Designing a minibinder against an Npun R1517 domain

The target is an Npun R1517 domain-containing protein from cyanobacteria, and the sequence here may be just one domain of it.

Target sequence: MSSKPLARQLENSDVGVYECEIHLKFRLVEEKSLLSDPEQILQVLLEALCEGQDEFLEYLQTNVKAYEISEFKASPQMRRQLMRLRNSNET

We start from a 92-residue minibinder: MDEEDIIEFTVKLKISNLGENTYLVILTFELRDPGNGAVYKVTYEFRLIINEDGTVTVKLIRSSDPRLSSEEARLAAEVARVLVRLVLEELR

The predicted pose of the binder on its target:
Amino acid sequence: MSSKPLARQLENSDVGVYECEIHLKFRLVEEKSLLSDPEQILQVLLEALCEGQDEFLEYLQTNVKAYEISEFKASPQMRRQLMRLRNSNET
Amino acid sequence: MDEEDIIEFTVKLKISNLGENTYLVILTFELRDPGNGAVYKVTYEFRLIINEDGTVTVKLIRSSDPRLSSEEARLAAEVARVLVRLVLEELR
């Protein structure tokens, strides 16, 4: 019952379903054998997102796509806030 | 440029409003190794509540990989907390 009303609420620009995709590229520096396990790589990436830096990852690129069933767009402010989650800078 | 050292990381977020400042959050992480094309994917489902004082409570409902540590789940919850607030603020 509740799943169908949520879809209709999204078309009316009310708070409903939102989707966001963040695409990041990193260069793995040093200690490649330390990060051979995907689970360990994920943990390092999550820590970098939370703290904004990591010595094993060199940030290369960020691309943000944001979708909402109505009119959501990725603003420069949203992109800056998302970049605070990863290493210290983009450039 | 040496692509075998490059890790492609994708964060996908889906937020559903459940009412009463409560949200269902589906957070997916994808790691892609461009050297061999292997993809590792983990999905977390959280319940997120925005409290009256502005704090955010995040409770893990389930994850797609039961081997994940509690520390990884805590970090994923922090990512969810930040991303949901950013998305909701952009919509206001």

The site centres on an exposed target strand, roughly Y18 to L28, which pairs backbone to backbone with the binder's first strand. Next to it, a target helix offers L42, L45, L46 and L49 to the binder's sheet and helix.

Every structure and outcome here is computed, with binding judged from predicted complexes rather than measured. Mutations are always in the binder, and each candidate is built on and compared with the best design so far, the reference.

Candidate 1. Per the model, T10R with N17E probably leaves recognition of the target intact. Arginine keeps threonine's hydrogen bond to target H23. Glutamate gives up asparagine's contacts with target V15 and G16, and the pose shifts, at no apparent net cost. The starting design remains the reference.

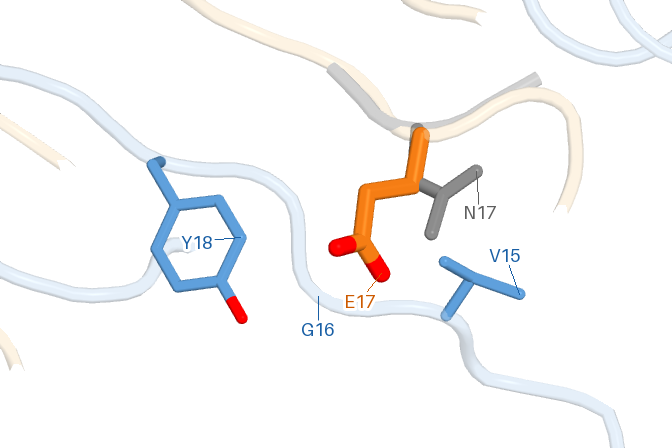
N17E near target V15, G16 and Y18, with the old binder laid onto the new pose; in close-ups, old side chains are gray, new ones orange and target residues blue. In every panel, a dashed line is a polar contact in that particular model; a bond that most other predictions lack is treated as absent in the text.

Candidate 2. The thing to know about V11I is that it is predicted to leave the interaction alone. Either residue pairs with target I22 through the backbone, and the extra carbon finds no steady partner. We keep valine.

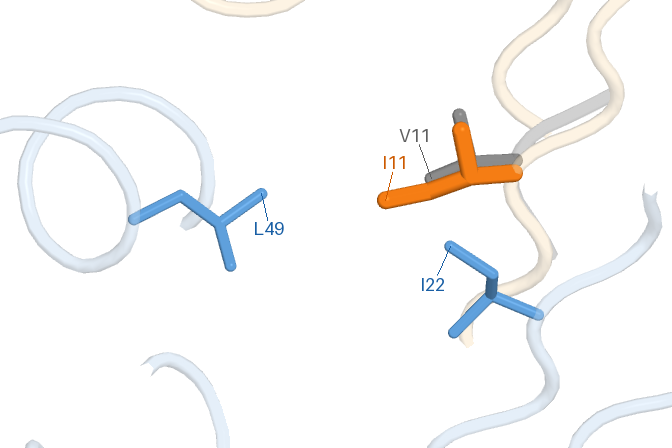
V11I beside target I22 and L49.

Candidate 3. For K12R, Y23T and E72D, the prediction is unchanged affinity. Binder R12 adds a salt bridge to target E21, and binder T23 hydrogen-bonds to target Q81, while the shorter aspartate at 72 only grazes target Q43. The pose shifts and loses contacts with target L45 and L49, so gains and losses may cancel. None is kept.

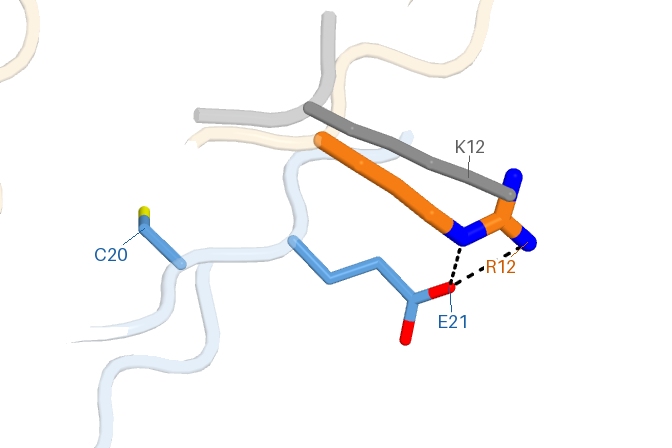
K12R with target C20 and E21, the old binder laid onto the new pose.

Candidate 4. In the variant with I7M and F9L, the modelled interaction is preserved. Methionine adds side-chain contact with target F26. Leucine, smaller than phenylalanine, still meets target L24 and L45 but lets go of F26, L42 and L49. Both keep their backbone pairing, and the reference stands.

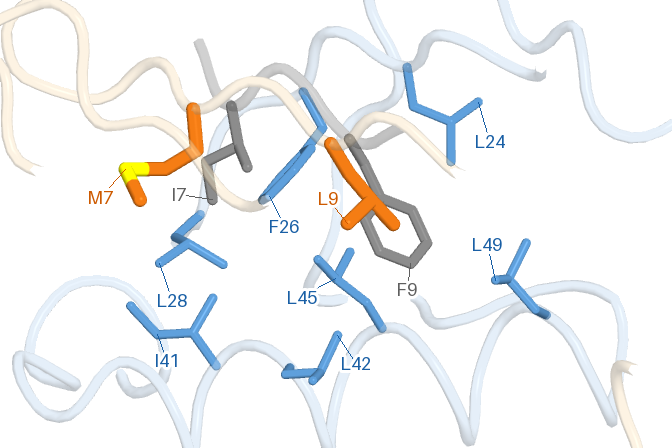
F9L and I7M among target L24, F26, L28, I41, L42, L45 and L49.

Candidate 5. Following E8R and L86R, predicted affinity decreases. Binder E8 had rested against target K25, and binder L86 only brushed target Q81. Putting arginine beside a lysine could cause repulsion, but the variant has no reliable pose, so we cannot say which mutation is responsible. Both are dropped.

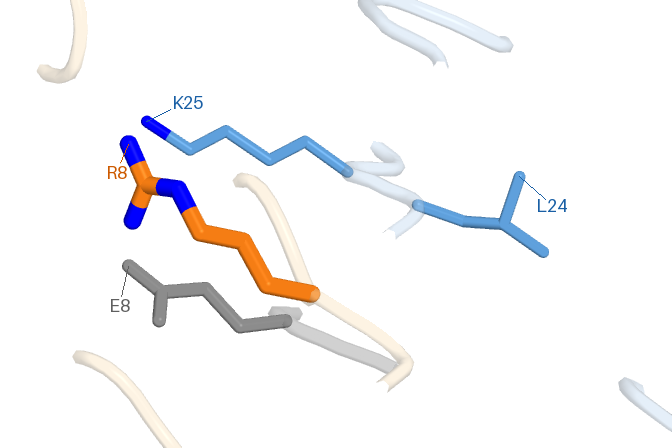
E8R near target L24 and K25, with the variant laid onto the earlier design's pose.

Candidate 6. According to the model, L83E with L86K probably leaves recognition intact. Glutamate lies against target I22 as leucine did, perhaps through its nonpolar stem, and lysine finds no steady partner. These helix positions seem to tolerate the pair of charges, but we carry neither forward.

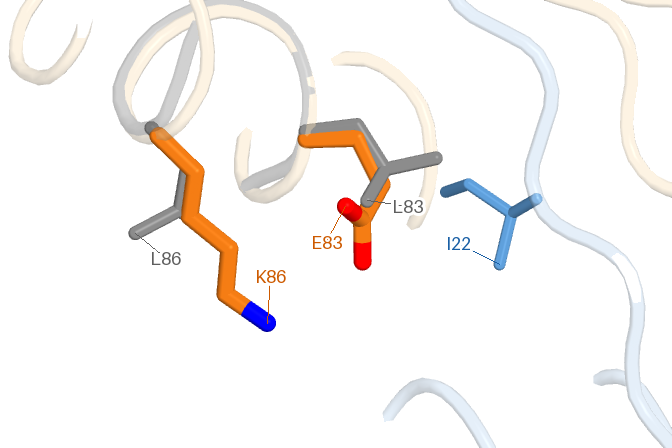
L83E and L86K near target I22, the old binder laid onto the new pose.

Candidate 7. What to know about V79S is that it strengthens the predicted interaction. Valine touched target L49; serine keeps that contact and adds a hydrogen bond to the backbone of target L46. The pose shifts, and binder E3 now pairs with target E30, extending the strand pairing, although binder F9 and L31 lose some nonpolar contacts. The small side chain may let the helix settle differently. This becomes the reference.

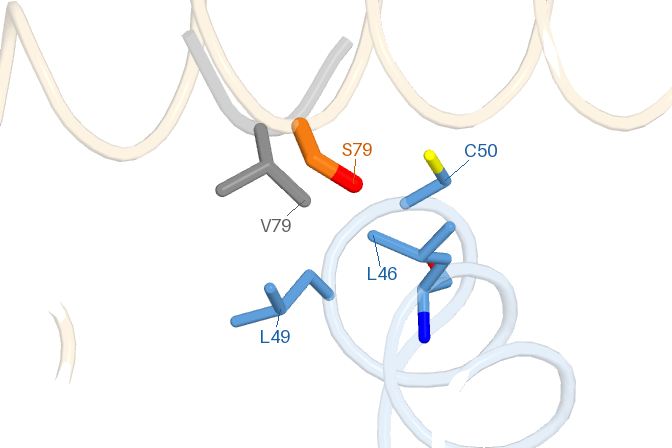
V79S with target L46, L49 and C50, the old binder laid onto the new pose.

Candidate 8. With I6Q, we see a predicted loss of affinity. Isoleucine lay against target K25 and L60, whereas glutamine keeps only L60. The pose moves, and the new contacts between the binder's N-terminus and target E30 disappear. A branched, nonpolar side chain favors strand structure, which may help hold this end in place. Isoleucine stays.

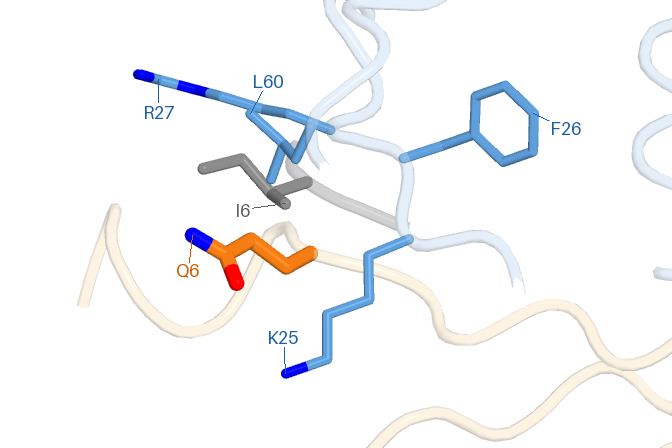
I6Q beside target K25, F26, R27 and L60.

Candidate 9. In the variant carrying M1K, I7M and E71L, the computed interaction is weakened. Binder positions 1 and 71 hardly reach the target before or after. The visible change is at 7, where methionine trades isoleucine's contacts with target L28 and I41 for F26. That may be the cost, though I7M was tolerated alongside F9L in candidate 4 and is not isolated here. We discard all three.

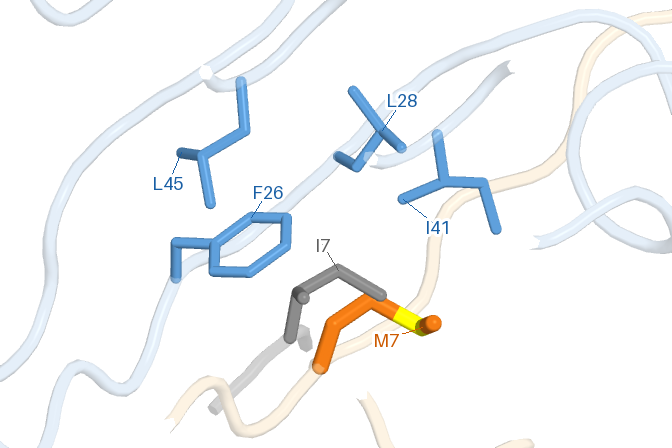
I7M among target F26, L28, I41 and L45.

Candidate 10. After F9D, E20I and S79Q, predicted affinity falls sharply. No trustworthy pose emerges, so we can reason only from the old contacts. Aspartate would put a charge where binder F9 met target L42 and L45, and glutamine might crowd the spot where binder S79 met target L46 and L49. Binder E20 had no steady partner. We cannot divide the blame, and the reference holds.

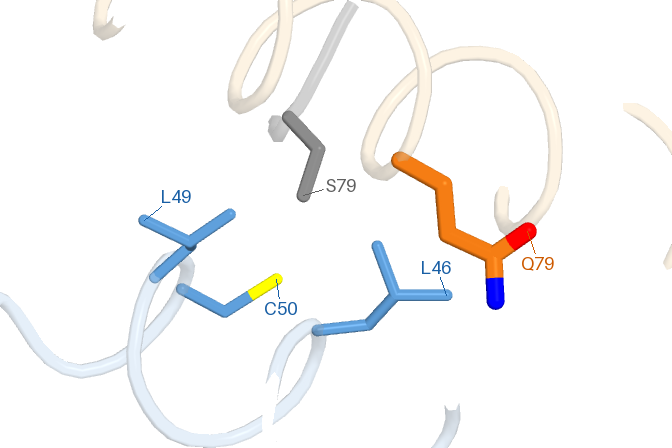
S79Q near target L46, L49 and C50.

Candidate 11. Per the model, D2L with N17E probably enhances recognition. Leucine removes a negative charge next to target E31 and lies along target V29, E30 and E31. Binder E17 leaves target G16 to hydrogen-bond with target S75 and touch M78, and nearby binder residues reach target Q77 and Q81. Relieving repulsion is an appealing explanation, especially as N17E brought no gain with T10R in candidate 1, but its contacts differ here and either mutation could contribute. Both enter the reference.

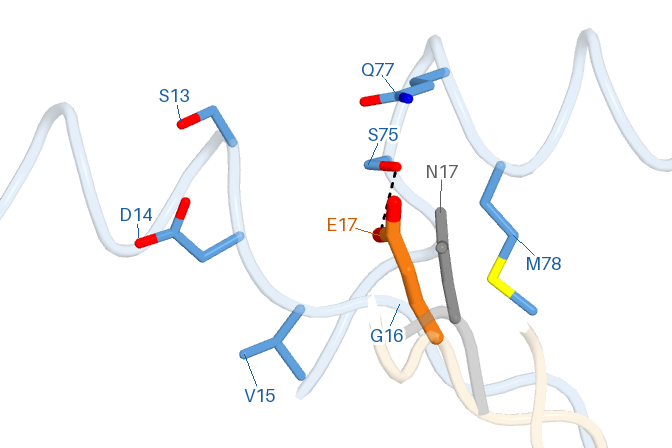
N17E with target S13 to G16, S75, Q77 and M78, the old binder laid onto the new pose.

Candidate 12. The point about F9L, K14L and L24K is that together they strengthen the modelled interaction. Binder L9 holds target F26 and L45, adds side-chain contact with L24, and releases I41 and L42. Binder L14 settles against target G16 and E19, where lysine made only glancing contact with the strand. Binder K24 just reaches target D14. A better fit along the strand is plausible, though no single mutation can claim it. We carry all three forward.

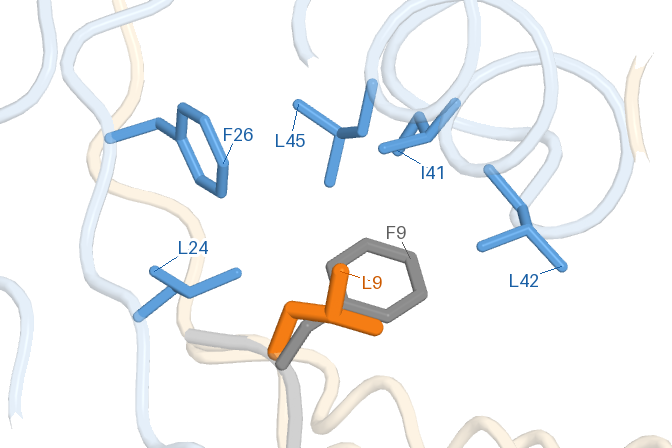
F9L among target L24, F26, I41, L42 and L45.

Candidate 13. K12R, now alone, gives a predicted tie in affinity. Arginine again adds a salt bridge to target E21, which lysine already touched. Exposed salt bridges compete with water, which may be why this one buys nothing. Lysine stays.

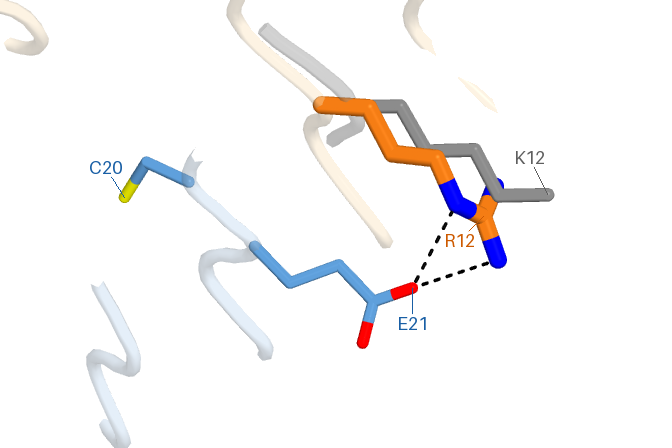
K12R beside target C20 and E21.

Candidate 14. In the variant with T22V, I26R and V39S, the predicted interaction is preserved. None of the original residues had a steady target contact. Binder R26 now forms a salt bridge with target D14, binder S39 skims target P38, and binder V22 remains uninvolved. Again an added charge pair brings no net gain, and the reference is unchanged.

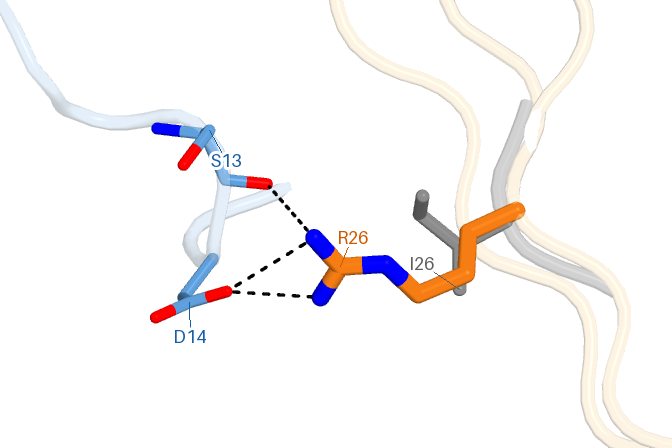
I26R near target S13 and D14.

Candidate 15. Following M1L, E3R and L9F, computed affinity decreases. Binder positions 1 and 3 keep their backbone bonds to target E31 and E30, but arginine now sits by target K32, a like charge. Phenylalanine regains target L42, while binder I6 and I7 lose target R27 and L28. Either charge or bulk could be the trouble, and we keep none of these.

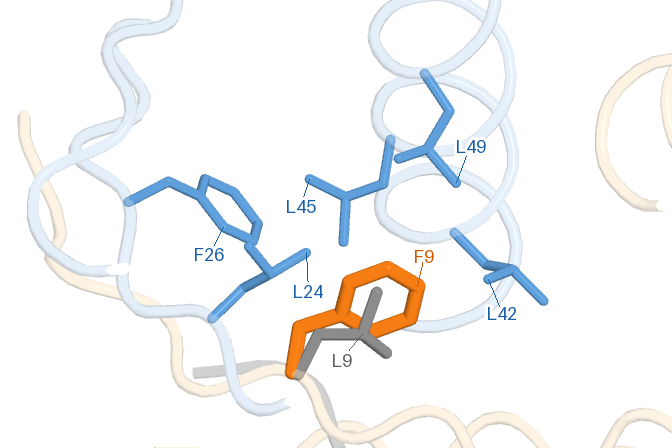
L9F among target L24, F26, L42, L45 and L49.

Candidate 16. By the model's account, M1S with T10N probably leaves recognition intact. Serine makes the same backbone bond to target E31 as methionine. Asparagine keeps the hydrogen bond to target H23 but loses threonine's snug contact with E21 and H23. All three polar residues seen at position 10 can make that bond. The reference stays.

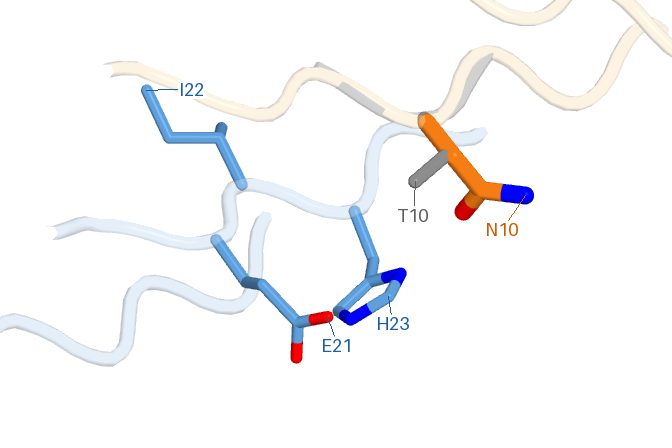
T10N beside target E21, I22 and H23.

Candidate 17. The thing about M1S, L31V and E72R is that they are expected to leave the interaction alone. Binder S1 again bonds to target E31. Valine keeps target I41 and exchanges P38 for L42, while arginine turns a simple contact with target Q43 into a hydrogen bond. These look like even trades, and none is adopted.

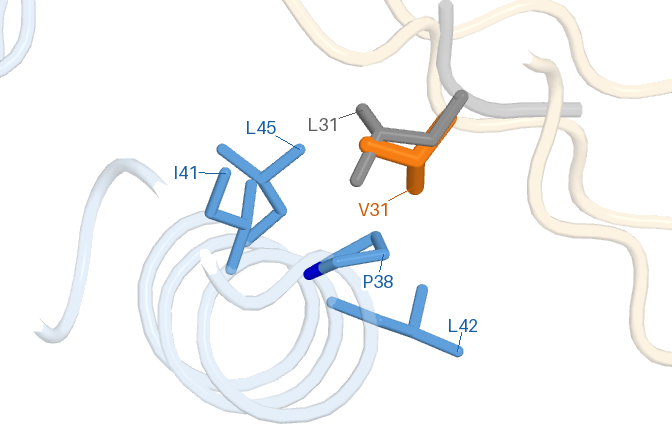
L31V among target P38, I41, L42 and L45.

Candidate 18. For S16I with E71R, the prediction is a gain in affinity. Serine touched only target G16; isoleucine reaches target V17, L82, L85 and R86, joining the strand to a largely nonpolar helical patch. The pose shifts, binder L13 gains contact with target C20 and I22, and binder E17 trades target S75 for backbone pairing with G16. Position 71 has no steady partner either way, so isoleucine is the likelier cause, though a longer-range charge effect remains possible. Both join the reference.

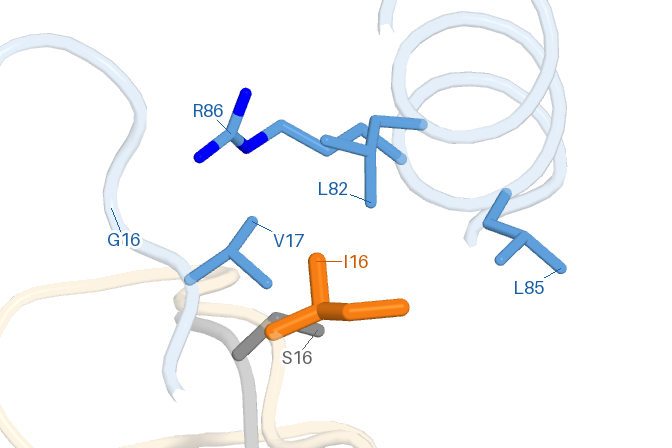
S16I with target G16, V17, L82, L85 and R86, the old binder laid onto the new pose.

Candidate 19. In the variant with M1S and K41R, the modelled interaction is preserved. Serine makes a backbone bond to target E31, which methionine only brushes in this reference, and position 41 has no steady target contact with either side chain. Neither is kept.

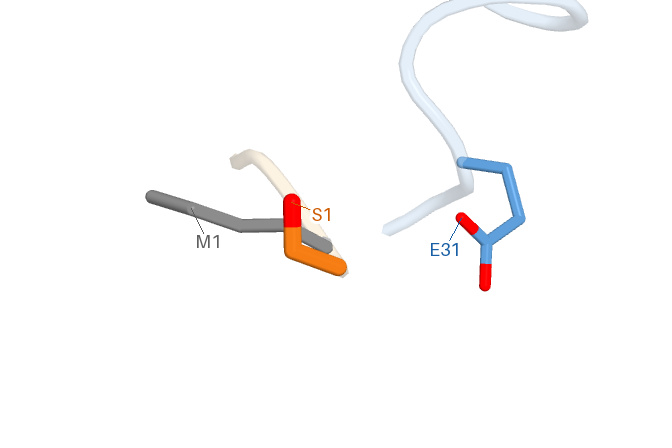
M1S beside target E31.

The best design overall is candidate 18, predicted to bind far better than the start, with a confidently modelled interface. It carries D2L, F9L, K14L, S16I, N17E, L24K, E71R and V79S.

Final sequence: MLEEDIIELTVKLLIIELGENTYKVILTFELRDPGNGAVYKVTYEFRLIINEDGTVTVKLIRSSDPRLSSREARLAAESARVLVRLVLEELR

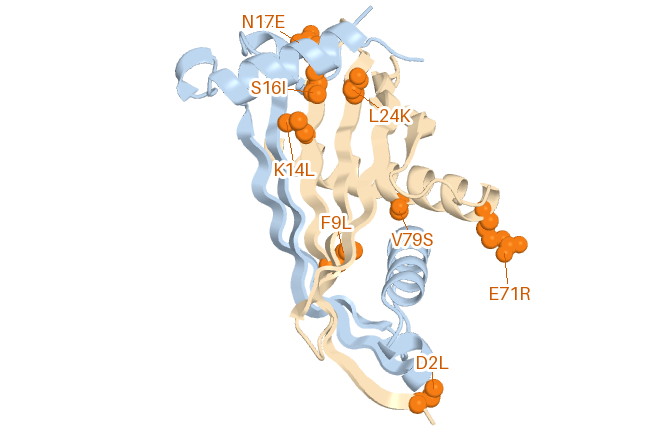
The whole final complex, with the target pale blue, the binder pale orange and side chains that differ from the start as orange spheres.

So what does this target want? The predictions favor a long binder strand, with positions 3 to 17 pairing backbone to backbone along target E30 to G16. Along it, they favor isoleucine at binder 6 against target R27 and L60, isoleucine at 7 against target L28 and I41, and leucine at 9 among target L24, F26, L42 and L45. Position 10 suits a hydrogen-bonding partner for target H23. Nonpolar side chains at binder 2, 14 and 16 are also favored, with 16 reaching target L82 and L85, although each arrived with other mutations.

Against the target helix, the models keep nonpolar residues at binder 29, 31 and 75, and prefer serine to valine at 79. That serine's hydrogen bond is absent from the final model, so its small size may matter more.

The predictions argue against glutamine at binder 6. More tentatively, since these came in combinations, they argue against a charge at 9, a long side chain at 79, and like charges facing target K25, E31 or K32. Extra salt bridges to target E21 or D14 bring no predicted benefit; the models lean toward extended strand pairing backed by well-fitted nonpolar side chains.